# Editing a minibinder against an Rrf2 family transcriptional regulator

The surface covered by the binder, on an Rrf2 family transcriptional regulator, consisted of a helix near the target's N terminus, a later helix, and the loop leading into that later helix. It mixed aromatic, polar and charged side chains. Every structure and outcome described here reflects a computed prediction of the interface, not a laboratory measurement.

Target sequence: MRITTKGRYALRAVSQLAANYTDKPISIRELAEMEDLSPEFLEQIFYKLRKAGLINSTRGPGGGFSLNRPPEEISITEIFDAVGEGMNLAPCAVEGTNPCNHPGCITHSVWVKASDHLKEYFSNISIKDIVEANPVKV

Starting binder, 81 residues: DEEEFLKRKFSGPIYRLAEKYRDEFKRYEERGEKDLFQKALRNAMEEFRNLLRENGVSDDEDAIAFLRSQFFDALMELAAQ

Modelled complex:
Amino acid sequence: MRITTKGRYALRAVSQLAANYTDKPISIRELAEMEDLSPEFLEQIFYKLRKAGLINSTRGPGGGFSLNRPPEEISITEIFDAVGEGMNLAPCAVEGTNPCNHPGCITHSVWVKASDHLKEYFSNISIKDIVEANPVKV
Amino acid sequence: DEEEFLKRKFSGPIYRLAEKYRDEFKRYEERGEKDLFQKALRNAMEEFRNLLRENGVSDDEDAIAFLRSQFFDALMELAAQ
């Protein structure tokens, strides 16, 4: 398992919004040019982010998208959940699906615990932490 | 509800269409090739719009947005296999 393009591009897009949090909204076109990303892909990511309540849209001249909350209040896990980026290291670690029905199965608990640790790690990183540690170009 | 009805009606056609594009999107995920992604996505979305038009969904913006999100999820899920 690896973090896919969906999760990576979502983080880059949200990080740009965070870097300009107090500025004017950013359009899909502007963001796609800034990050060298497909506008069509960003539209789908932003649909999910908006449905999750993480971003707002503004119509008209000077319109675009902006974060709905301060960057320090938004974790990586929230972004991944919003776009459907899975953080499970094995199929048996997927919530509510496949407990190993194997007396003394050693490896199942390893994958569940490792996956939980990964989710906790991302849950403790805010978008503000990312922007401050790795300043994005303006 | 409306979304559950749409999902039931279109899940089969959506996955069949997404399977057509699986290998192209899988290459994008493996290589990060922007040009391949854009071409495949443009073509996939055009066929998706035709699918909706043929099934009388072309005037319902909320239904279109929901089904497009379902199609996008199918594309990404298949590409990640």

The binder's first helix met target T5, Y9 and K51. Its second lay against target D36, L37, S38, E40 and F41, and its third covered target F41, Q44, Y47 and K48. Each design was made from, and compared with, the best so far, called the reference. Edits always name binder residues.

Design 1. F72Q scored below the starting reference. In the binder's third helix, F72 had rested on target F41 and Q44, and with glutamine there the binder could not be placed reliably. A flexible polar amide was probably a poor substitute for a ring against the target's phenylalanine.

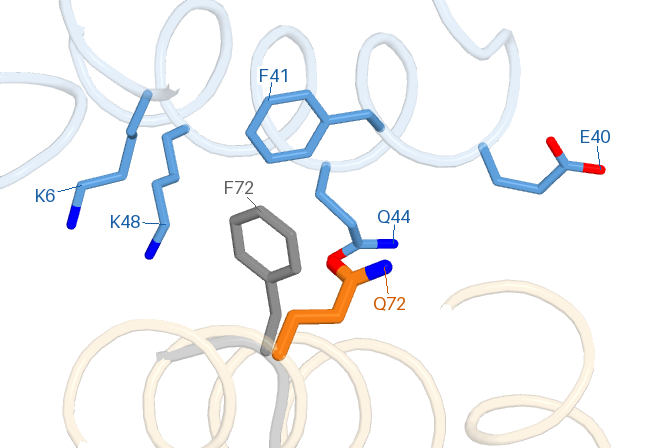
F72Q laid onto the earlier pose near target F41 and Q44, with the old side chain gray, the new one orange and target residues blue. In every panel, a dashed line is a polar contact in that particular model; some don't hold up in repeat predictions, and the text doesn't count them.

Design 2. R68M scored above the reference and replaced it. The third-helix arginine had leaned on target Q44, which methionine only grazed. Binder R42 gained contact with target E40, while binder E29 lost its packing against target T5. These small shifts did not clearly explain the gain.

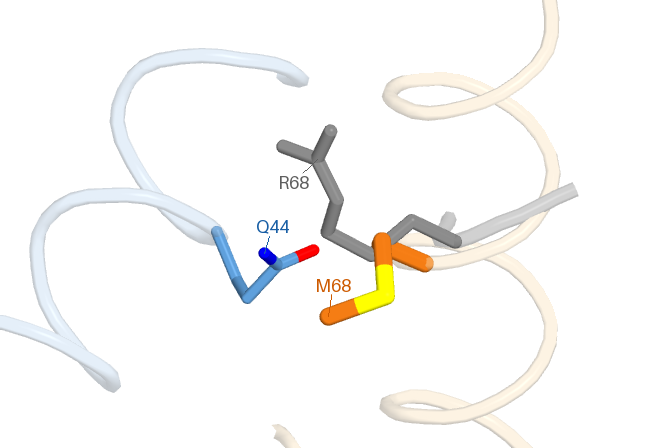
R68M beside target Q44.

Design 3. L41D fell far below the reference. This second-helix leucine had touched target E40 and F41, and aspartate left the binder's placement uncertain. A negative charge probably suited neither the neighboring acid nor the nonpolar ring.

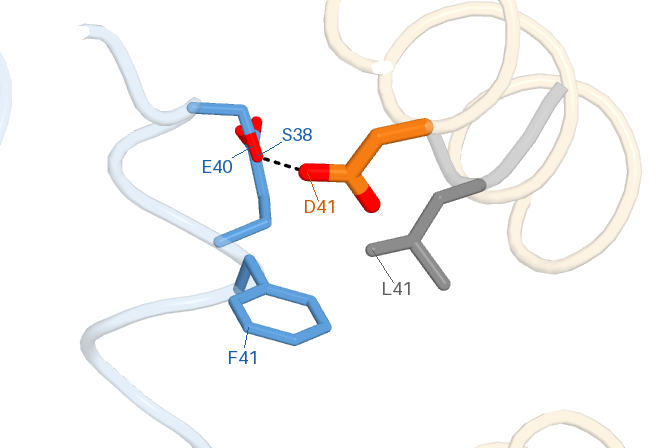
L41D with target S38, E40 and F41.

Design 4. M45S scored below the reference. Methionine had reached from the second helix to target Q44, whereas serine found no consistent partner, and binder F72 also lost contact with target K48. Serine was likely too short to fill the space.

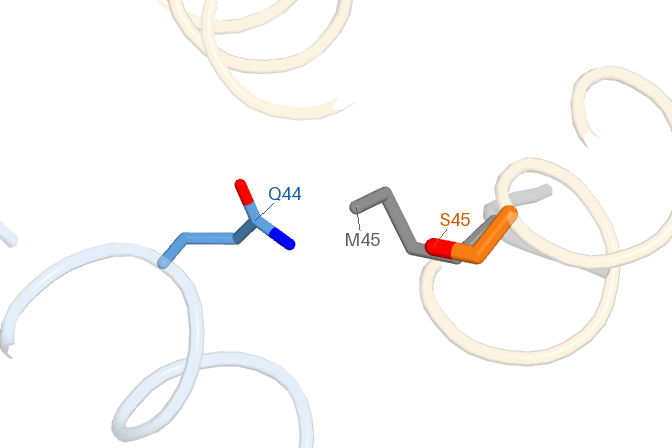
M45S near target Q44.

Design 5. R42K scored about level with the reference and was not kept. The second-helix arginine had both packed against target E40 and formed a salt bridge to it. Lysine retained only the packing, suggesting that the bridge itself added little.

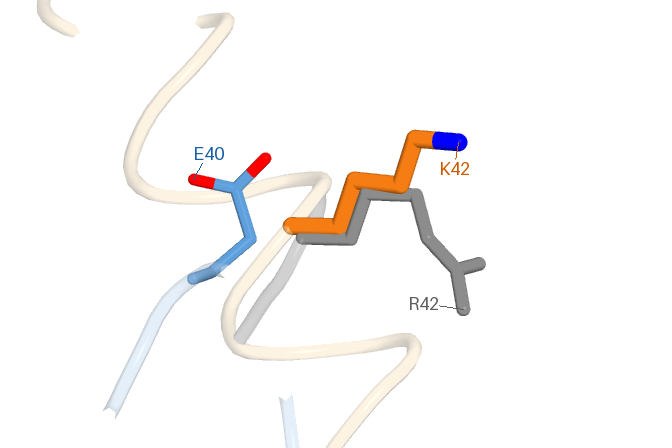
R42K beside target E40.

Design 6. F72Y scored far below the reference. Binder F72 had sat among target K6, F41, Q44 and K48, and adding a single hydroxyl left no dependable arrangement of the complex. The site may have lacked room for the oxygen, or buried it without a hydrogen-bond partner.

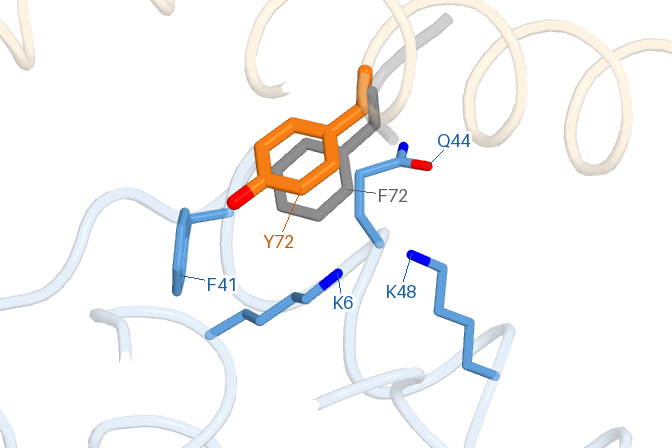
F72Y among target K6, F41, Q44 and K48.

Design 7. E30K+L41A scored above the reference, and both edits were carried forward. Binder position 30, in the first helix, had no consistent target contact before or after. Alanine at binder position 41 still touched target F41 but no longer E40. New contacts joined binder F25 to target F41 and binder F72 to target I45, and binder E29 formed a salt bridge with target R8. A smaller nonpolar residue may have let the helices settle, but neither edit was tested alone.

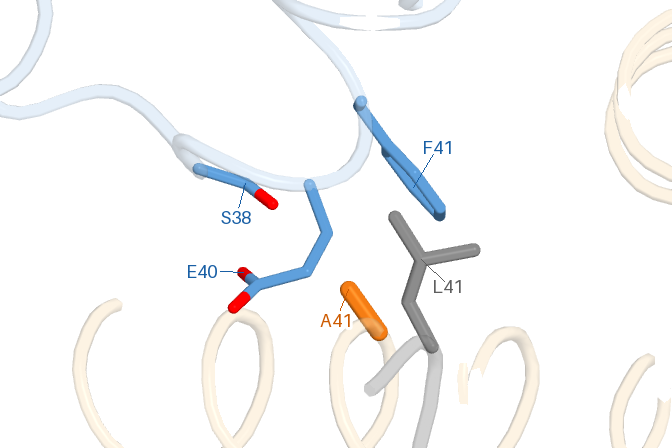
L41A with target S38, E40 and F41.

Design 8. F66W+A80S came out roughly even with the reference, which stayed. In the third helix, tryptophan only brushed target Y47, as phenylalanine had, and also grazed target K51. Serine touched target T4, as alanine had. The extra aromatic bulk apparently found little to cover.

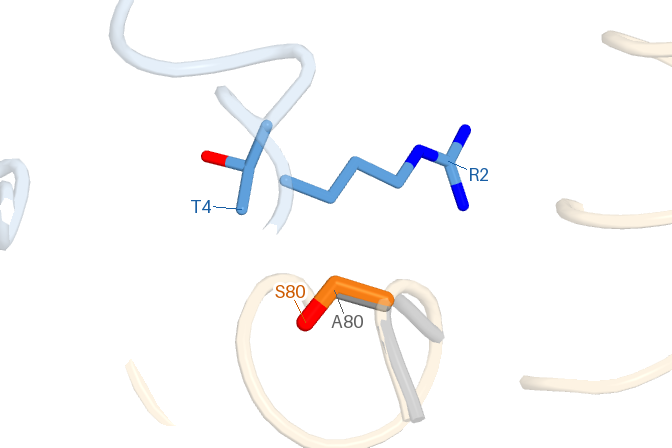
A80S near target R2 and T4.

Design 9. Q38F scored below the reference. The second-helix glutamine had touched target S38, while phenylalanine reached target Y9, L37, S38 and F41. However, binder F25 and L75 lost target F41, and binder M76 lost target T5. Those losses may have outweighed the local gain.

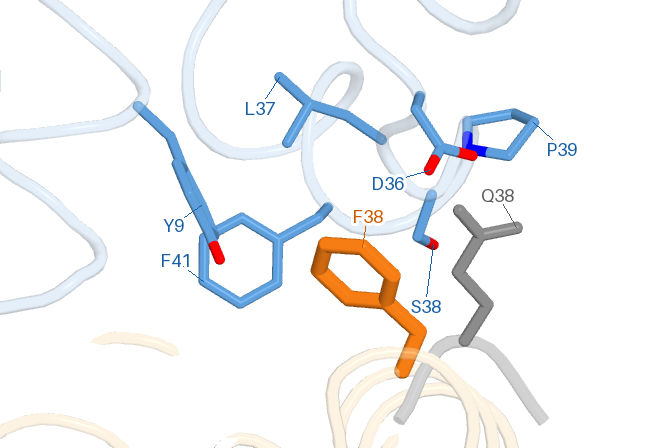
Q38F with target Y9, L37, S38 and F41.

Design 10. K34M+A65L landed far below the reference. In the second helix, methionine traded lysine's salt bridge to target D36 for contact with target T5. In the third, leucine lay on target Y47 as alanine had. Binder D35 came close to target D36, and some packing on target F41 disappeared. Repulsion between the aspartates was a plausible cause, although the two edits' effects could not be separated.

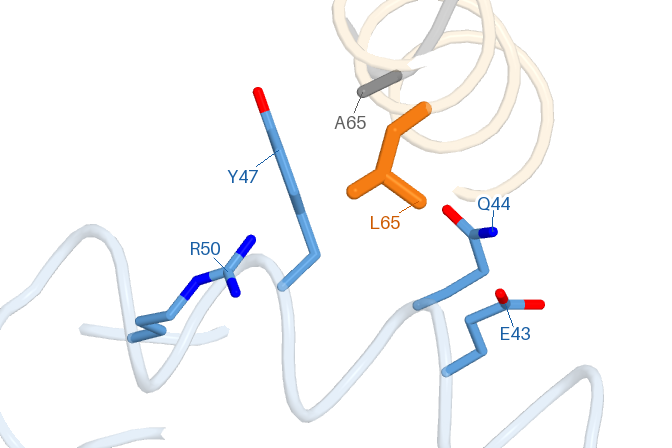
A65L near target E43, Q44, Y47 and R50.

Design 11. R42N scored far below the reference. Asparagine kept arginine's contact with target E40 and added a hydrogen bond to target S38. Yet like charges drew together, binder K34 with target R12 and binder D35 with target D36, and packing on target F41 and K48 thinned. Since lysine had been tolerated, this position probably favored a long, positive side chain.

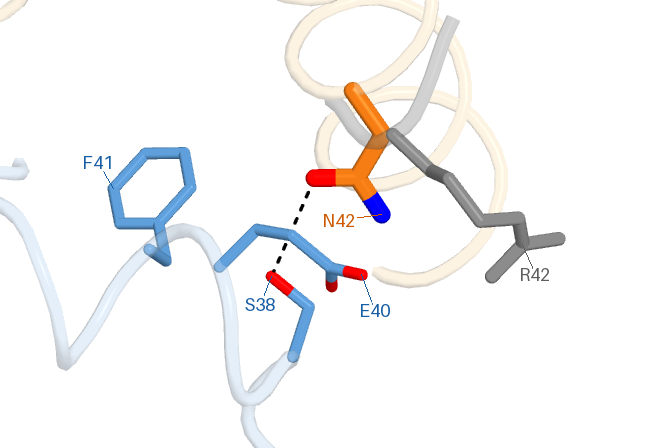
R42N with target S38, E40 and F41.

Design 12. M76Y scored above the reference and took its place. The third-helix methionine had touched target T5 and F41. Tyrosine lay against target T4, K6 and F41, and hydrogen-bonded to T5 and the backbone of K6. Binder E29 gained contacts with target T4 and T5 while losing its bridge to R8. A ring tipped with a hydroxyl seemed to suit this meeting of nonpolar and polar surfaces.

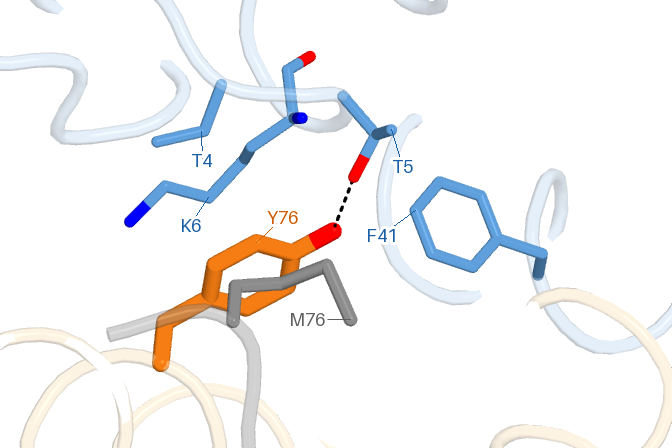
M76Y among target T4, T5, K6 and F41.

Design 13. Y76Q dropped far below the new reference. Glutamine still touched target K6 and F41 and hydrogen-bonded to the K6 backbone, with a second bond to T4 in place of T5. But the binder shifted, and its E29 lost contacts with target R2, T4 and T5. Hydrogen bonding without the ring appeared insufficient.

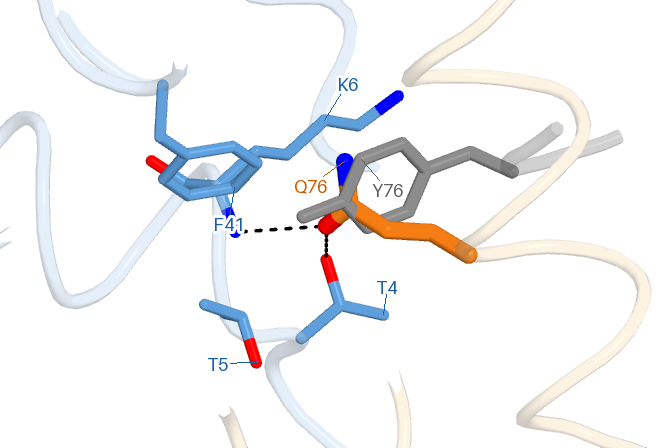
Y76Q among target T4, T5, K6 and F41.

Design 14. Y76F also scored far below the reference. Phenylalanine preserved the packing against target T4, K6 and F41 but lost both hydrogen bonds. Read alongside the glutamine result, this suggested that tyrosine's advantage required ring and hydroxyl together.

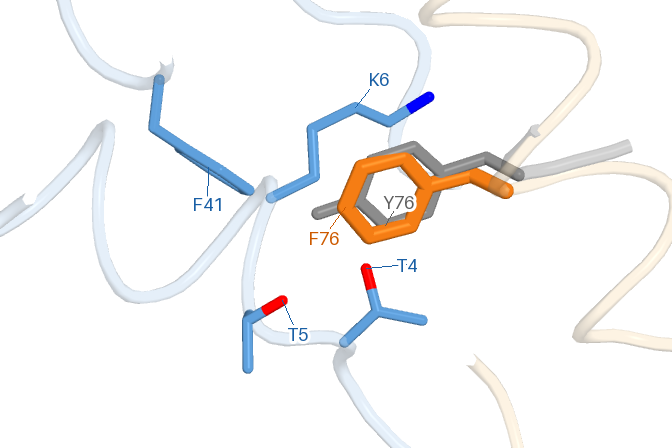
Y76F among target T4, T5, K6 and F41.

Design 15. M45K scored far below the reference. Methionine had lain against target E40 and Q44, whereas lysine formed a salt bridge with target E43. The binder moved, and its E29 again lost contacts near the target's N terminus. The new charge pair apparently could not repay the lost packing and the displacement.

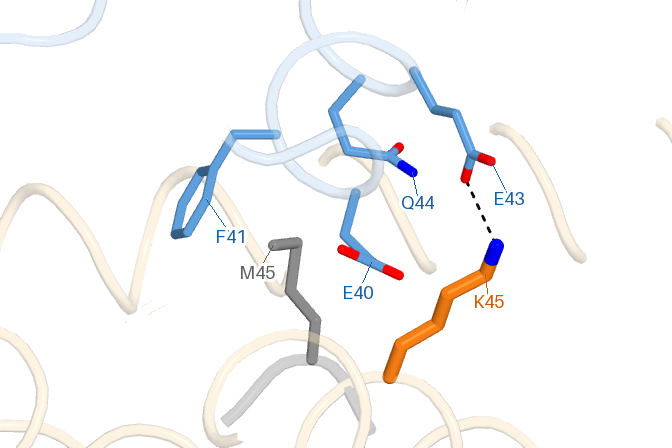
M45K near target E40, F41, E43 and Q44.

Design 16. E29A+F66Y finished far below the reference. First-helix E29 had formed a salt bridge with target R2, touched T4 and T5, and hydrogen-bonded to the side chain and backbone of T5. Binder F66 had merely skimmed target Y47. The edited binder had no reliable placement. Losing the glutamate's network was the likelier cause, though no design isolated it.

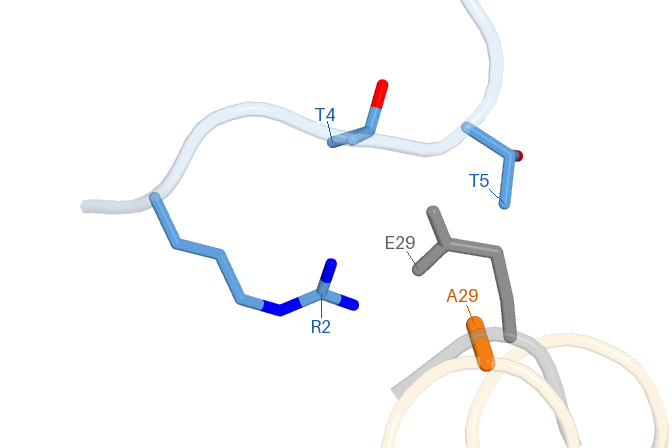
E29A laid onto the earlier pose, with target R2, T4 and T5.

Design 17. Q38F scored above the reference this time and was kept. Glutamine had touched target L37 and hydrogen-bonded to S38. Phenylalanine covered target Y9, L37, S38 and F41, just as in design 9, while binder K34 moved away from the like charge of target R12 and lost some loop contacts. The two Q38F designs differed only by M76Y, so the tyrosine may have steadied the binder enough for the added ring to help.

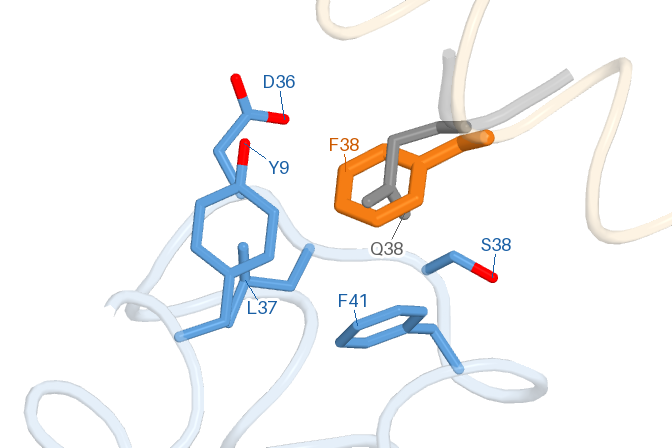
Q38F with target Y9, D36, L37, S38 and F41.

Design 17 was the best overall. It carried E30K+Q38F+L41A+R68M+M76Y and scored far above the start, with a confidently predicted interface.

Final binder: DEEEFLKRKFSGPIYRLAEKYRDEFKRYEKRGEKDLFFKAARNAMEEFRNLLRENGVSDDEDAIAFLMSQFFDALYELAAQ

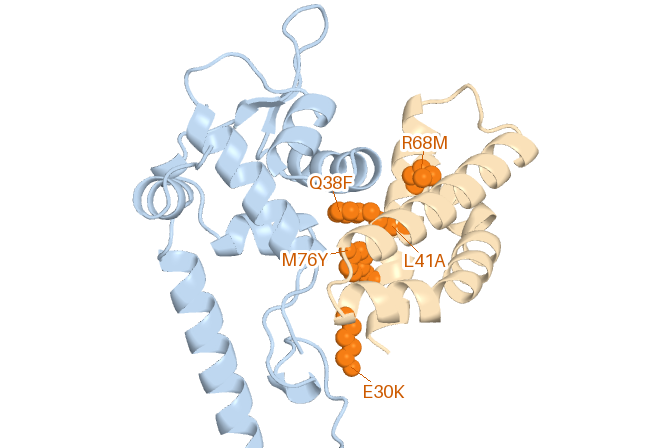
The whole final complex, with the target pale blue, the binder pale orange and side chains that differ from the start as orange spheres.

The predictions favored a binder that surrounded target F41 with aromatic rings: F37, F72, Y76 and, once that tyrosine was present, F38. The rings were not interchangeable. Binder position 72 preferred plain phenylalanine, while position 76 preferred tyrosine, with its hydrogen bonds to target T5 and K6. Nearby, methionine suited binder positions 45 and 68, and position 41 accepted a small nonpolar residue.

Around this core, the favored binder set complementary charges against the target: E29 by target R2, K34 by target D36, and arginine or lysine at 42 by target E40. Salt bridges from binder E3 and D73 to target K51 and K48 were also present but untested. The predictions argued against an acid at binder position 41, serine or lysine at 45, asparagine at 42 and polar groups at 72, and they warned that a new contact could cost more elsewhere than it gained.